The target was the YcgL domain-containing protein M911_01360 from Gammaproteobacteria.

Target sequence: MQCYVYRSSRRQDTYVYLPAKDDFSNIPQALLNVFGTPEFALEFVLSPDRRLAREDPSQVLANLKNQGFHLQMPPENDRPA

Starting nanobody, numbered sequentially along the chain: QVQLQESGGGTVQPGGSLKLSCSAAPELFRRLKTMGWFRQAPGQEREFVAGIVELTGDTYYADSVKGRFTISRDNAMNAVYLQMNSVKAEDTAVYYCAAGRHPSGSRSLSSFDYWGQGTQVTVSS

In silico complex, binder last:
């Protein structure tokens, strides 16, 4: 499944994954307001076998299917104090 | 203060192999989401060689090195490597380690916030 990753302009180490490039229509507006202007980072092919640095690939696939996006928050060690 | 340190440069014969290393302090390395190598020969523009994205593990190569060079990232060693195989005279250049705080598939210089001082690779018979 082709996946498109966008970086938050307002939040450190915060990303959203999309199943279609530039299709933010499924993201709640309140979330977009906090996220800021999405900045395209990269595209890649996601499968259940694909290892990601921090996310569970099966959960990402499920979120893309069921809600049209997946939100990745920063890890606790990297969050601003 | 030097934030990225290259090592492993030197002289190698055509067809030979060389491994370059780039390291950073652990606190910085954990924040580096894209790392890569660029090179510059005398009188030439700095060109992209290879890159690796931490978030997905994806790697990128310039066409001129594809199949001969391999980039890798070792989080335990806080280092990125460039394995150079089957080297050619045209690989002679200063090799620069580069890193960015954001994941990016871009090969552009502007995607990299941190740079090493460079290490010379010379391919000579």
């Amino acid at each position: 499944m082709q996946c498109y990753v966008y970086r938050s302009s307002r939040r450190q180490d915060t990303y959203v994954y999309l199943p279609a490039k530039d299709d933010f229509s499924n993201i709640p507006q309140a979330l977009l307001n906090v996220f800021g202007t999405p900045e395209f980072a990269l595209e890649f092919v996601l499968s259940p076998d694909r290892r990601l640095a921090r996310e569970d690939p099966s959960q990402v696939l499920a979120n893309l299917k069921n809600q049209g996006f997946h939100l990745q928050m920063p890890p606790e060690n990297d969050r601003p104090a | 203060q030097v934030q990225l340190q290259e090592s492993g440069g030197g002289t190698v014969q055509p067809g030979g192999s060389l491994k370059l290393s780039c390291s950073a302090a652990p606190e910085l390395f954990r924040r580096l989401k894209t790392m890569g190598w660029f090179r510059q020969a005398p009188g030439q523009e700095r060109e992209f060689v290879a890159g690796i994205v931490e978030l997905t593990g994806d790697t990128y190569y310039a066409d001129s090195v594809k199949g001969r060079f391999t980039i890798s990232r070792d989080n335990a060693m806080n280092a990125v490597y460039l394995q150079m195989n089957s080297v050619k005279a045209e690989d002679t250049a200063v090799y620069y380690c580069a890193a960015g705080r954001h994941p990016s598939g871009s090969r552009s210089l502007s995607s990299f916030d941190y740079w090493g001082q460079g290490t010379q690779v010379t391919v000579s018979s």

All structures and binding outcomes here were computed, with no measured affinities behind them.

## Step 1: Pro103Ala/Ser104Thr

Pro103Ala/Ser104Thr was predicted to leave the binder holding the target less tightly. In the binder's CDR3 loop, Pro103 had rested against target Tyr15, while Ser104 only grazed target Ala41. The variant could not be placed reliably, so lost packing between proline and the aromatic ring was only a possible cause. The starting design remained the incumbent, the best so far.

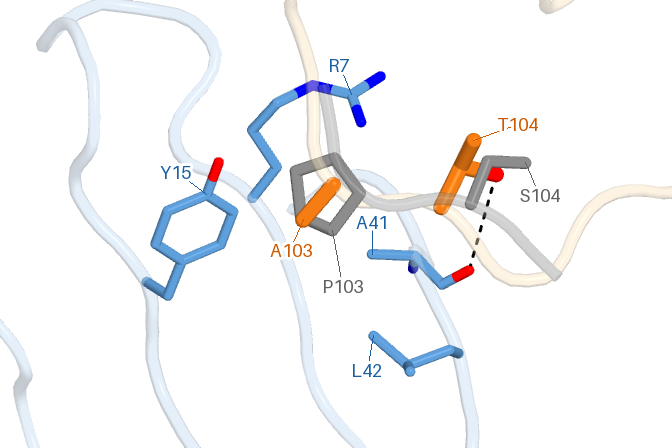
Pro103Ala/Ser104Thr near target Tyr15 and Ala41, with old side chains gray, new ones orange and target residues blue. In every panel, a dashed line is a polar contact in that particular model; the discussion ignores those that don't recur across predictions.

## Step 2: Arg30Ala/Thr56Leu

The Arg30Ala/Thr56Leu variant's modelled grip was looser than before. Arg30, in CDR1, had made no lasting contact, whereas Thr56, in CDR2, lay against a hydrophobic patch of target Leu42, Phe44 and Leu52. Leucine may have been too bulky there, but no dependable structure emerged, and the pair was dropped.

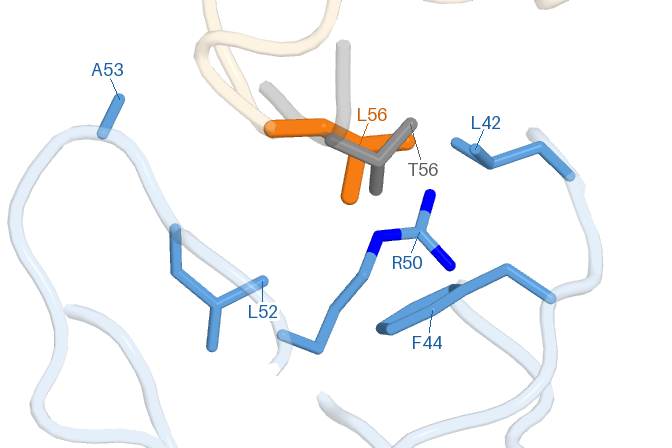
Thr56Leu beside target Leu42, Phe44 and Leu52.

## Step 3: Thr56Val/Asp58Glu

Bearing Thr56Val/Asp58Glu, the binder was predicted to bind more strongly. Valine, shaped like threonine but with a methyl in place of the hydroxyl, plausibly suited the hydrophobic patch better. It kept that packing and a backbone hydrogen bond to target Arg50. The longer Glu58 preserved aspartate's salt bridge with Arg50 and also reached target Phe44. Either could have helped, and both entered the incumbent.

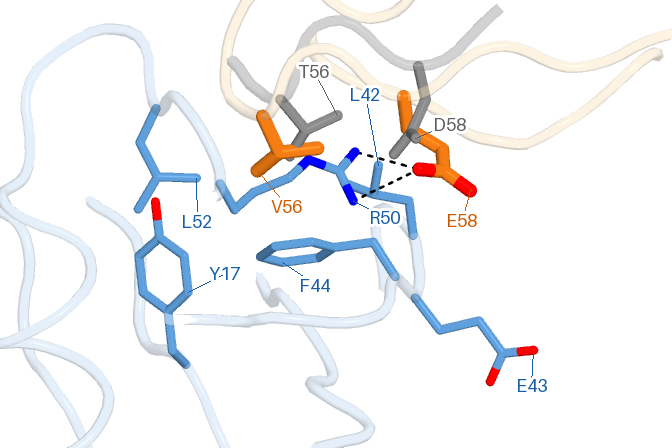
Thr56Val/Asp58Glu with target Leu42, Phe44, Arg50 and Leu52.

## Step 4: Lys33Pro/Val56Ile

After Lys33Pro/Val56Ile, the binder was expected to bind far more loosely. Lys33, in CDR1, had only brushed target Asp13. Proline might have distorted that loop, or isoleucine crowded the patch that Val56 occupied. No reliable complex distinguished these ideas, and the incumbent stood.

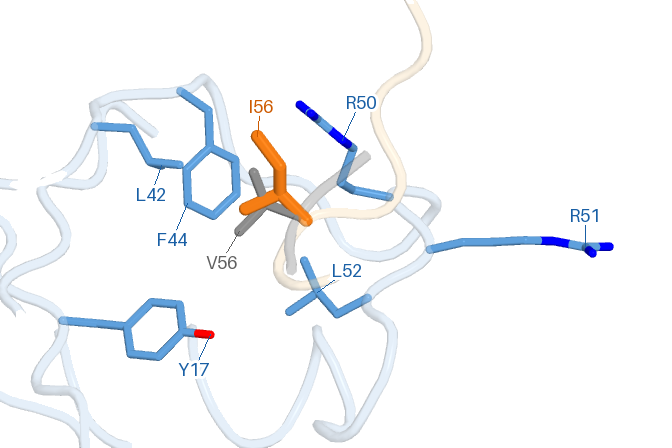
Val56Ile among target Leu42, Phe44 and Leu52.

## Step 5: Val53Ala/Val56Met

With Val53Ala/Val56Met, the complex was predicted to form much less readily. Both CDR2 valines had leaned on target Leu42. Shortening one and lengthening the other may have spoiled that fit, although the variant's placement was uncertain. Neither substitution was kept.

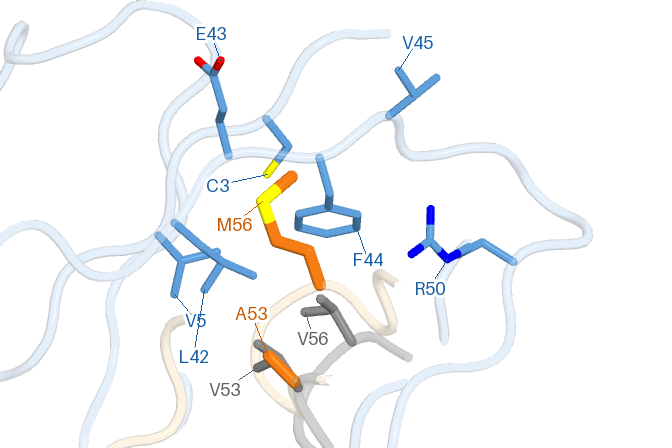
Val53Ala/Val56Met laid onto the earlier design's pose, near target Leu42 and Phe44.

## Step 6: Leu55Phe/Gly57Glu

When Leu55Phe/Gly57Glu was applied, computed binding weakened. In CDR2, Leu55 had touched target Tyr15 and shared a main-chain hydrogen bond with target Ala53, while Gly57 scarcely met target Arg50. The new contacts could not be established, leaving it unclear whether the rigid ring or the added charge was at fault. The incumbent stayed.

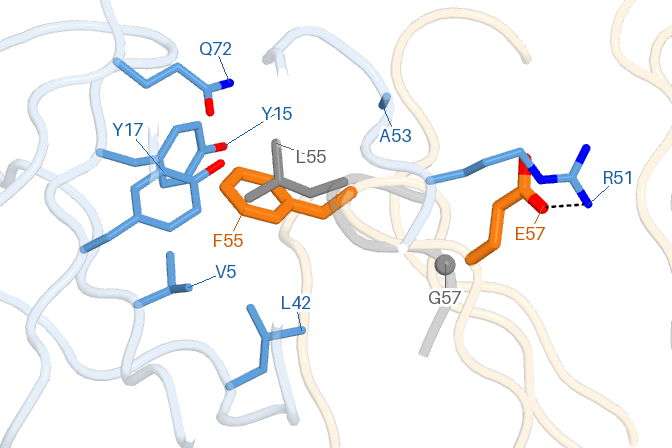
Leu55Phe/Gly57Glu near target Tyr15, Arg51 and Ala53.

## Step 7: Val56Thr/His102Leu

Val56Thr/His102Leu was predicted to leave binding much less tight. It returned a hydroxyl to the hydrophobic patch and removed the CDR3 histidine ring that had lain against target Arg7. Both changes could have cost something, but no trustworthy structure resulted. The pair was discarded.

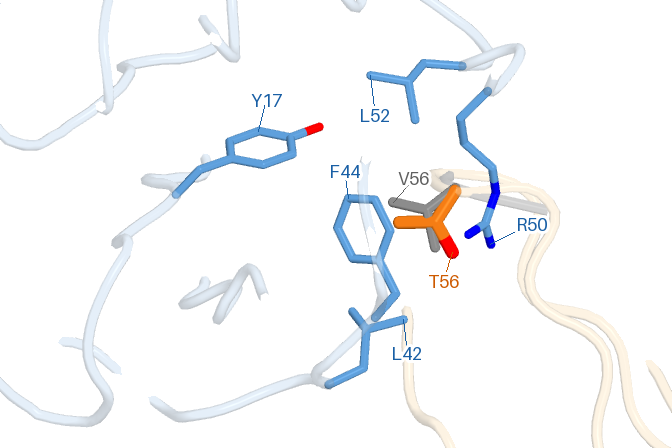
Val56Thr beside target Leu42, Phe44 and Leu52.

## Step 8: Leu55Met/Gly57Ile

The Leu55Met/Gly57Ile variant's predicted grip was tighter than before. Met55 retained leucine's contacts with target Tyr15 and Ala53 and added target Val5 and Tyr17, perhaps because its unbranched chain could bend into place. Where glycine had offered no side chain, Ile57 packed against target Arg51 and Leu52, and it formed a backbone hydrogen bond to Arg50. Binder Val53 lost its packing with target Leu42. The pair joined the incumbent, their separate contributions unknown.

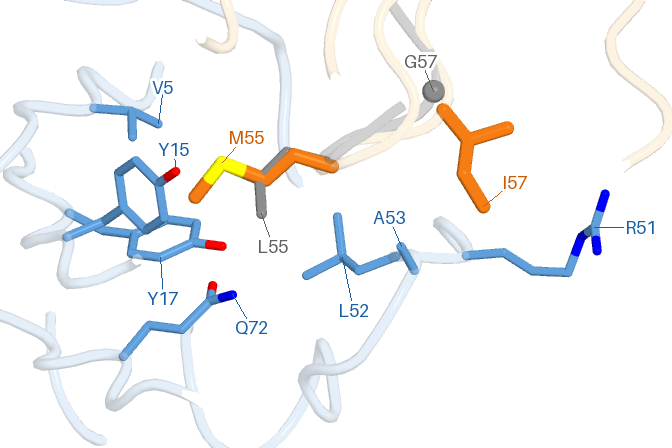
Leu55Met/Gly57Ile with target Val5, Tyr15, Tyr17, Arg51 and Leu52.

## Step 9: Val56Thr/Pro103His

Bearing Val56Thr/Pro103His, the binder was expected to bind far less strongly. Polar groups replaced nonpolar ones at the target's hydrophobic patch and at its Tyr15, which may have hurt both sites. The variant had no dependable placement and was not kept.

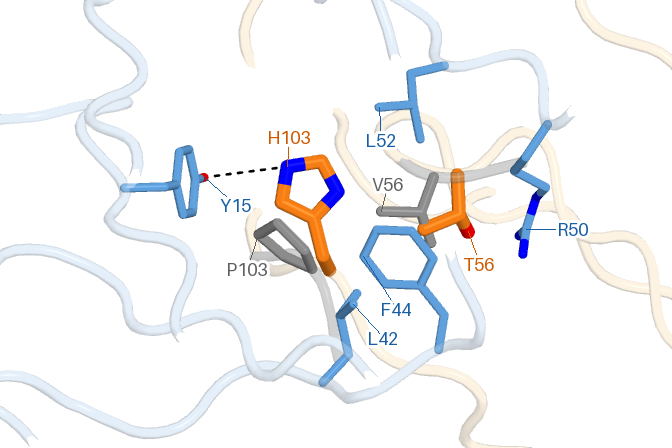
Val56Thr/Pro103His near target Tyr15, Leu42 and Phe44.

## Step 10: Val56Glu/Glu58Gln

After Val56Glu/Glu58Gln, predicted binding was far looser. The pair put a charge where valine had met the hydrophobic patch and removed the one that had paired with target Arg50. Both were plausible penalties, though the bound geometry was unresolved. The incumbent remained.

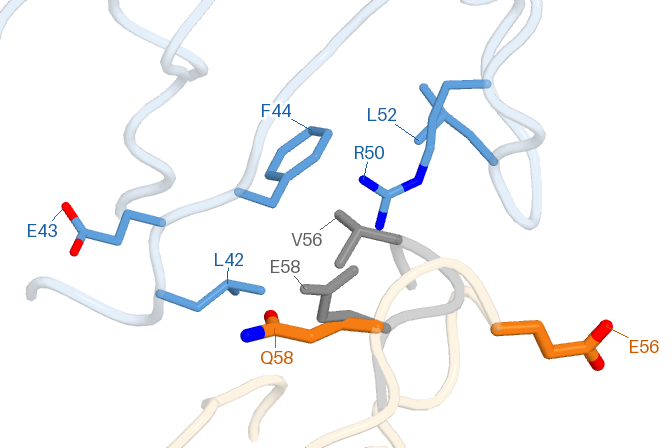
Val56Glu/Glu58Gln laid onto the earlier design's pose, near target Phe44 and Arg50.

## Step 11: Lys33Ala/Ser104Pro

With Lys33Ala/Ser104Pro, the complex was computed to form less readily. Ala33 lost lysine's faint contact with target Asp13, and Pro104, like serine, only skimmed target Ala41 and Leu42. Binder Met55 left target Tyr17, while gains included a hydrogen bond from binder His102 to target Arg7. These mixed changes did not explain the result, and the pair was dropped.

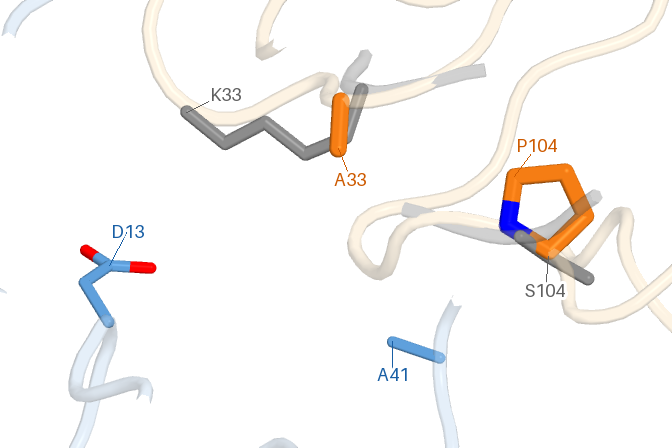
Lys33Ala/Ser104Pro with target Asp13 and Ala41.

## Step 12: Pro103Ser/Gly105Val

When Pro103Ser/Gly105Val was applied, modelled binding weakened sharply. In CDR3, Pro103 had met target Tyr15, and Gly105 had shared a main-chain hydrogen bond with target Ala41. Without a credible structure, the loss could not be assigned to either site. The incumbent held.

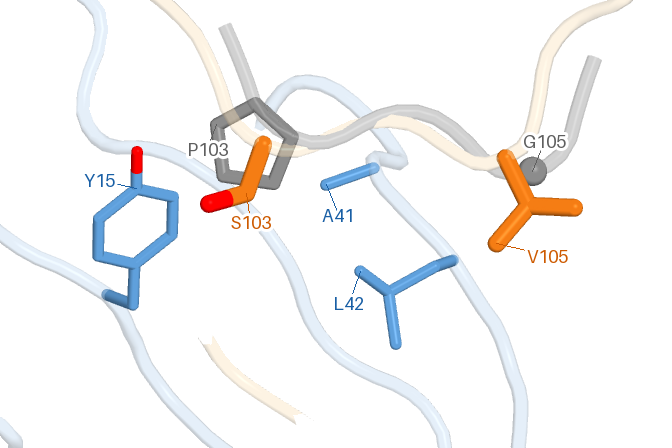
Pro103Ser/Gly105Val near target Tyr15, Ala41 and Leu42.

## Step 13: Met55Ser/Pro103Tyr

Met55Ser/Pro103Tyr was predicted to leave the binder far less tightly bound. Ser55 still touched target Tyr15 but traded methionine's other contacts for hydrogen bonds to target Arg54 and Gln72. Tyr103 kept the Tyr15 packing, hydrogen-bonded to it and reached target Arg7 and Ala41. The binder shifted, however, moving its Val56 from target Phe44, Arg50 and Leu52 toward Val5, Tyr15 and Ala53. The new contacts apparently did not repay that displacement, and the variant was discarded.

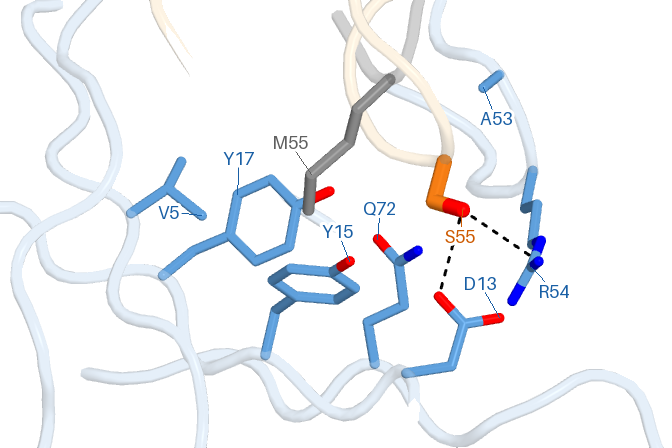
Met55Ser among target Tyr15, Arg54 and Gln72.

## Step 14: Ile57Gly/Gly105Thr

The Ile57Gly/Gly105Thr variant's computed grip was about as tight as before. Gly57 gave up isoleucine's packing with target Arg51 and Leu52 and the bond to Arg50. Thr105 exchanged glycine's bond to target Ala41 for packing with Leu42, and binder Glu54 gained a salt bridge to target Arg54. Gains may have offset losses, and the incumbent was retained.

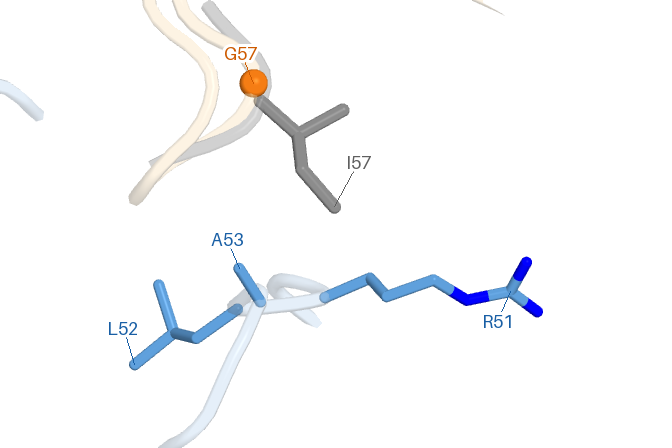
Ile57Gly beside target Arg51, Leu52 and Ala53.

## Step 15: Ile57Thr/Pro103Ser

Bearing Ile57Thr/Pro103Ser, the binder was predicted to bind much less strongly. Small polar side chains replaced those covering target Arg51, Leu52 and Tyr15, possibly loosening both loops at once. No reliable arrangement emerged, and neither change was carried forward.

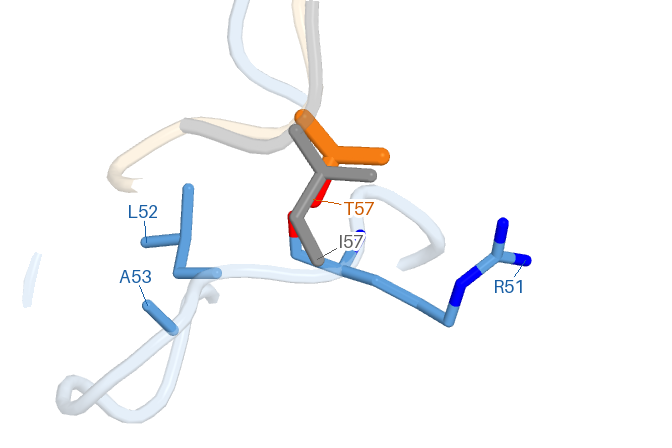
Ile57Thr beside target Arg51, Leu52 and Ala53.

## Step 16: Val53Trp

After Val53Trp, the binder was expected to bind far more loosely. Val53 by now only grazed target Leu42, but a light contact need not mean spare room. Tryptophan may have crowded the interface or its own loop, though the variant could not be positioned with confidence. Valine stayed.

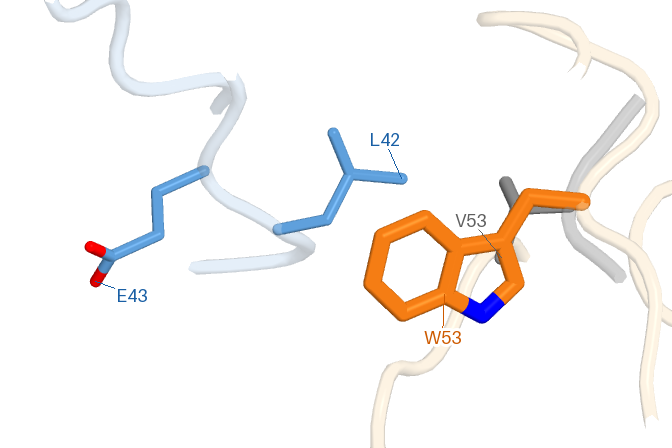
Val53Trp near target Leu42 and Glu43.

## Step 17: Gly105Tyr

With Gly105Tyr, the complex was predicted to form far more readily. Tyrosine gave up glycine's main-chain bond to target Ala41 and lay against target Leu42. Elsewhere, binder Glu54 gained contact with target Ala53, and binder Met55 lost target Tyr17. Threonine had also reached Leu42, but a broad aromatic ring plausibly covered it better. This single substitution entered the incumbent.

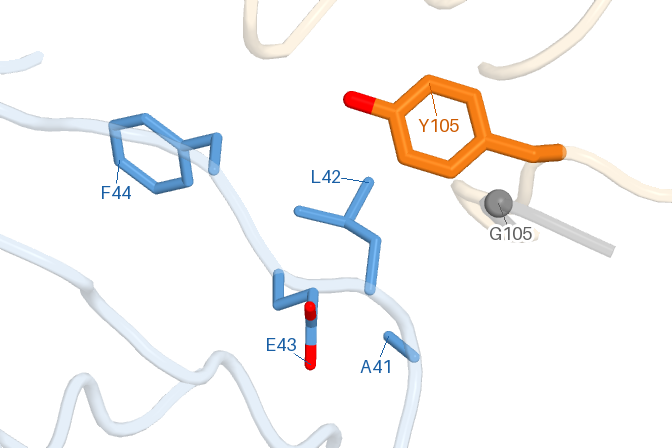
Gly105Tyr with target Ala41, Leu42, Glu43 and Phe44.

## Step 18: Pro103Val

When Pro103Val was applied, predicted binding weakened greatly. Valine kept proline's contact with target Tyr15 and added Ala41 and Leu42. Binder Lys33 and Glu54 gained salt bridges to target Asp13 and Arg54 respectively, although Lys33 also approached the like-charged Arg54. The contacts did not account for so large a loss, suggesting that proline's ring helped hold CDR3 in shape. Proline was retained.

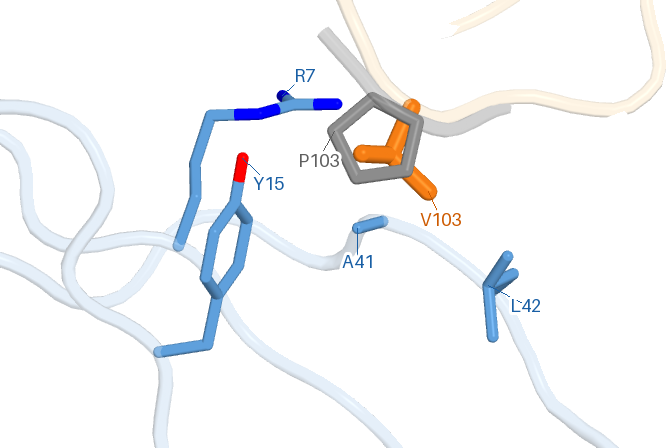
Pro103Val among target Arg7, Tyr15, Ala41 and Leu42.

## Step 19: Val56Leu/Ile57Val

Val56Leu/Ile57Val was predicted to leave binding less tight. Val57 touched target Arg51, Leu52 and Ala53, as isoleucine had in the incumbent. Leu56 still met target Leu42 and Phe44 but lost the backbone hydrogen bond to Arg50, perhaps because its extra length displaced the loop. New polar contacts elsewhere apparently did not compensate, and the incumbent stood.

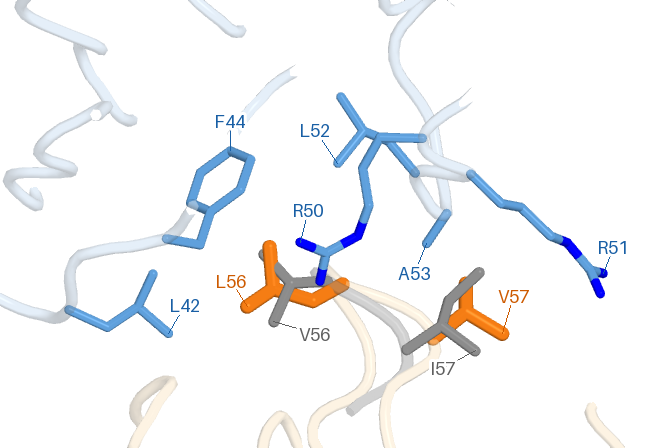
Val56Leu/Ile57Val with target Leu42, Phe44, Arg50, Arg51 and Leu52.

## What the target wanted

The best design carried Leu55Met/Thr56Val/Gly57Ile/Asp58Glu/Gly105Tyr. It was predicted to bind far better than the start, with moderate confidence in its modelled interface.

Final sequence: QVQLQESGGGTVQPGGSLKLSCSAAPELFRRLKTMGWFRQAPGQEREFVAGIVEMVIETYYADSVKGRFTISRDNAMNAVYLQMNSVKAEDTAVYYCAAGRHPSYSRSLSSFDYWGQGTQVTVSS

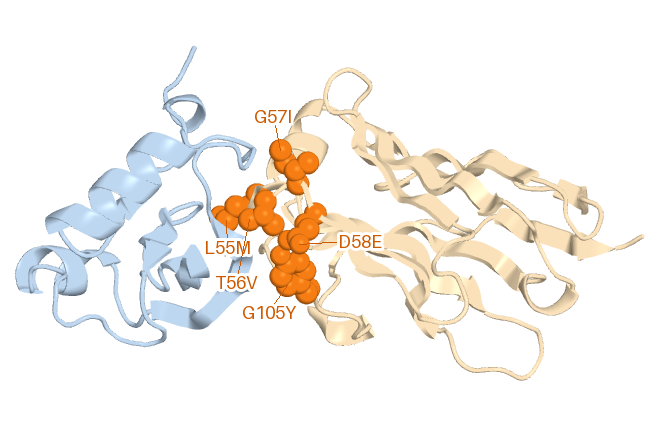
The final complex, with the target pale blue, the binder pale orange and side chains differing from the start as orange spheres.

The predictions favored a largely hydrophobic stretch of CDR2: flexible Met55 against target Val5 and Tyr15, compact Val56 against target Leu42 and Phe44, and Ile57 along target Arg51, Leu52 and Ala53. Backbone hydrogen bonds to target Ala53 and Arg50 accompanied this packing, as did a salt bridge from the binder's acidic Glu58 to Arg50. These substitutions arrived in pairs, so their individual worth remained uncertain. In CDR3, single substitutions gave clearer support for aromatic Tyr105 on target Leu42 and rigid Pro103 on target Tyr15, beside binder His102 on target Arg7.

The predictions disfavored tryptophan at binder position 53 and every variant that replaced Pro103. They also disfavored every variant that exchanged Val56 for a larger, polar or charged residue, though each carried a second substitution. Added contacts alone were a poor guide, since several variants gained hydrogen bonds or salt bridges while their predicted binding fell.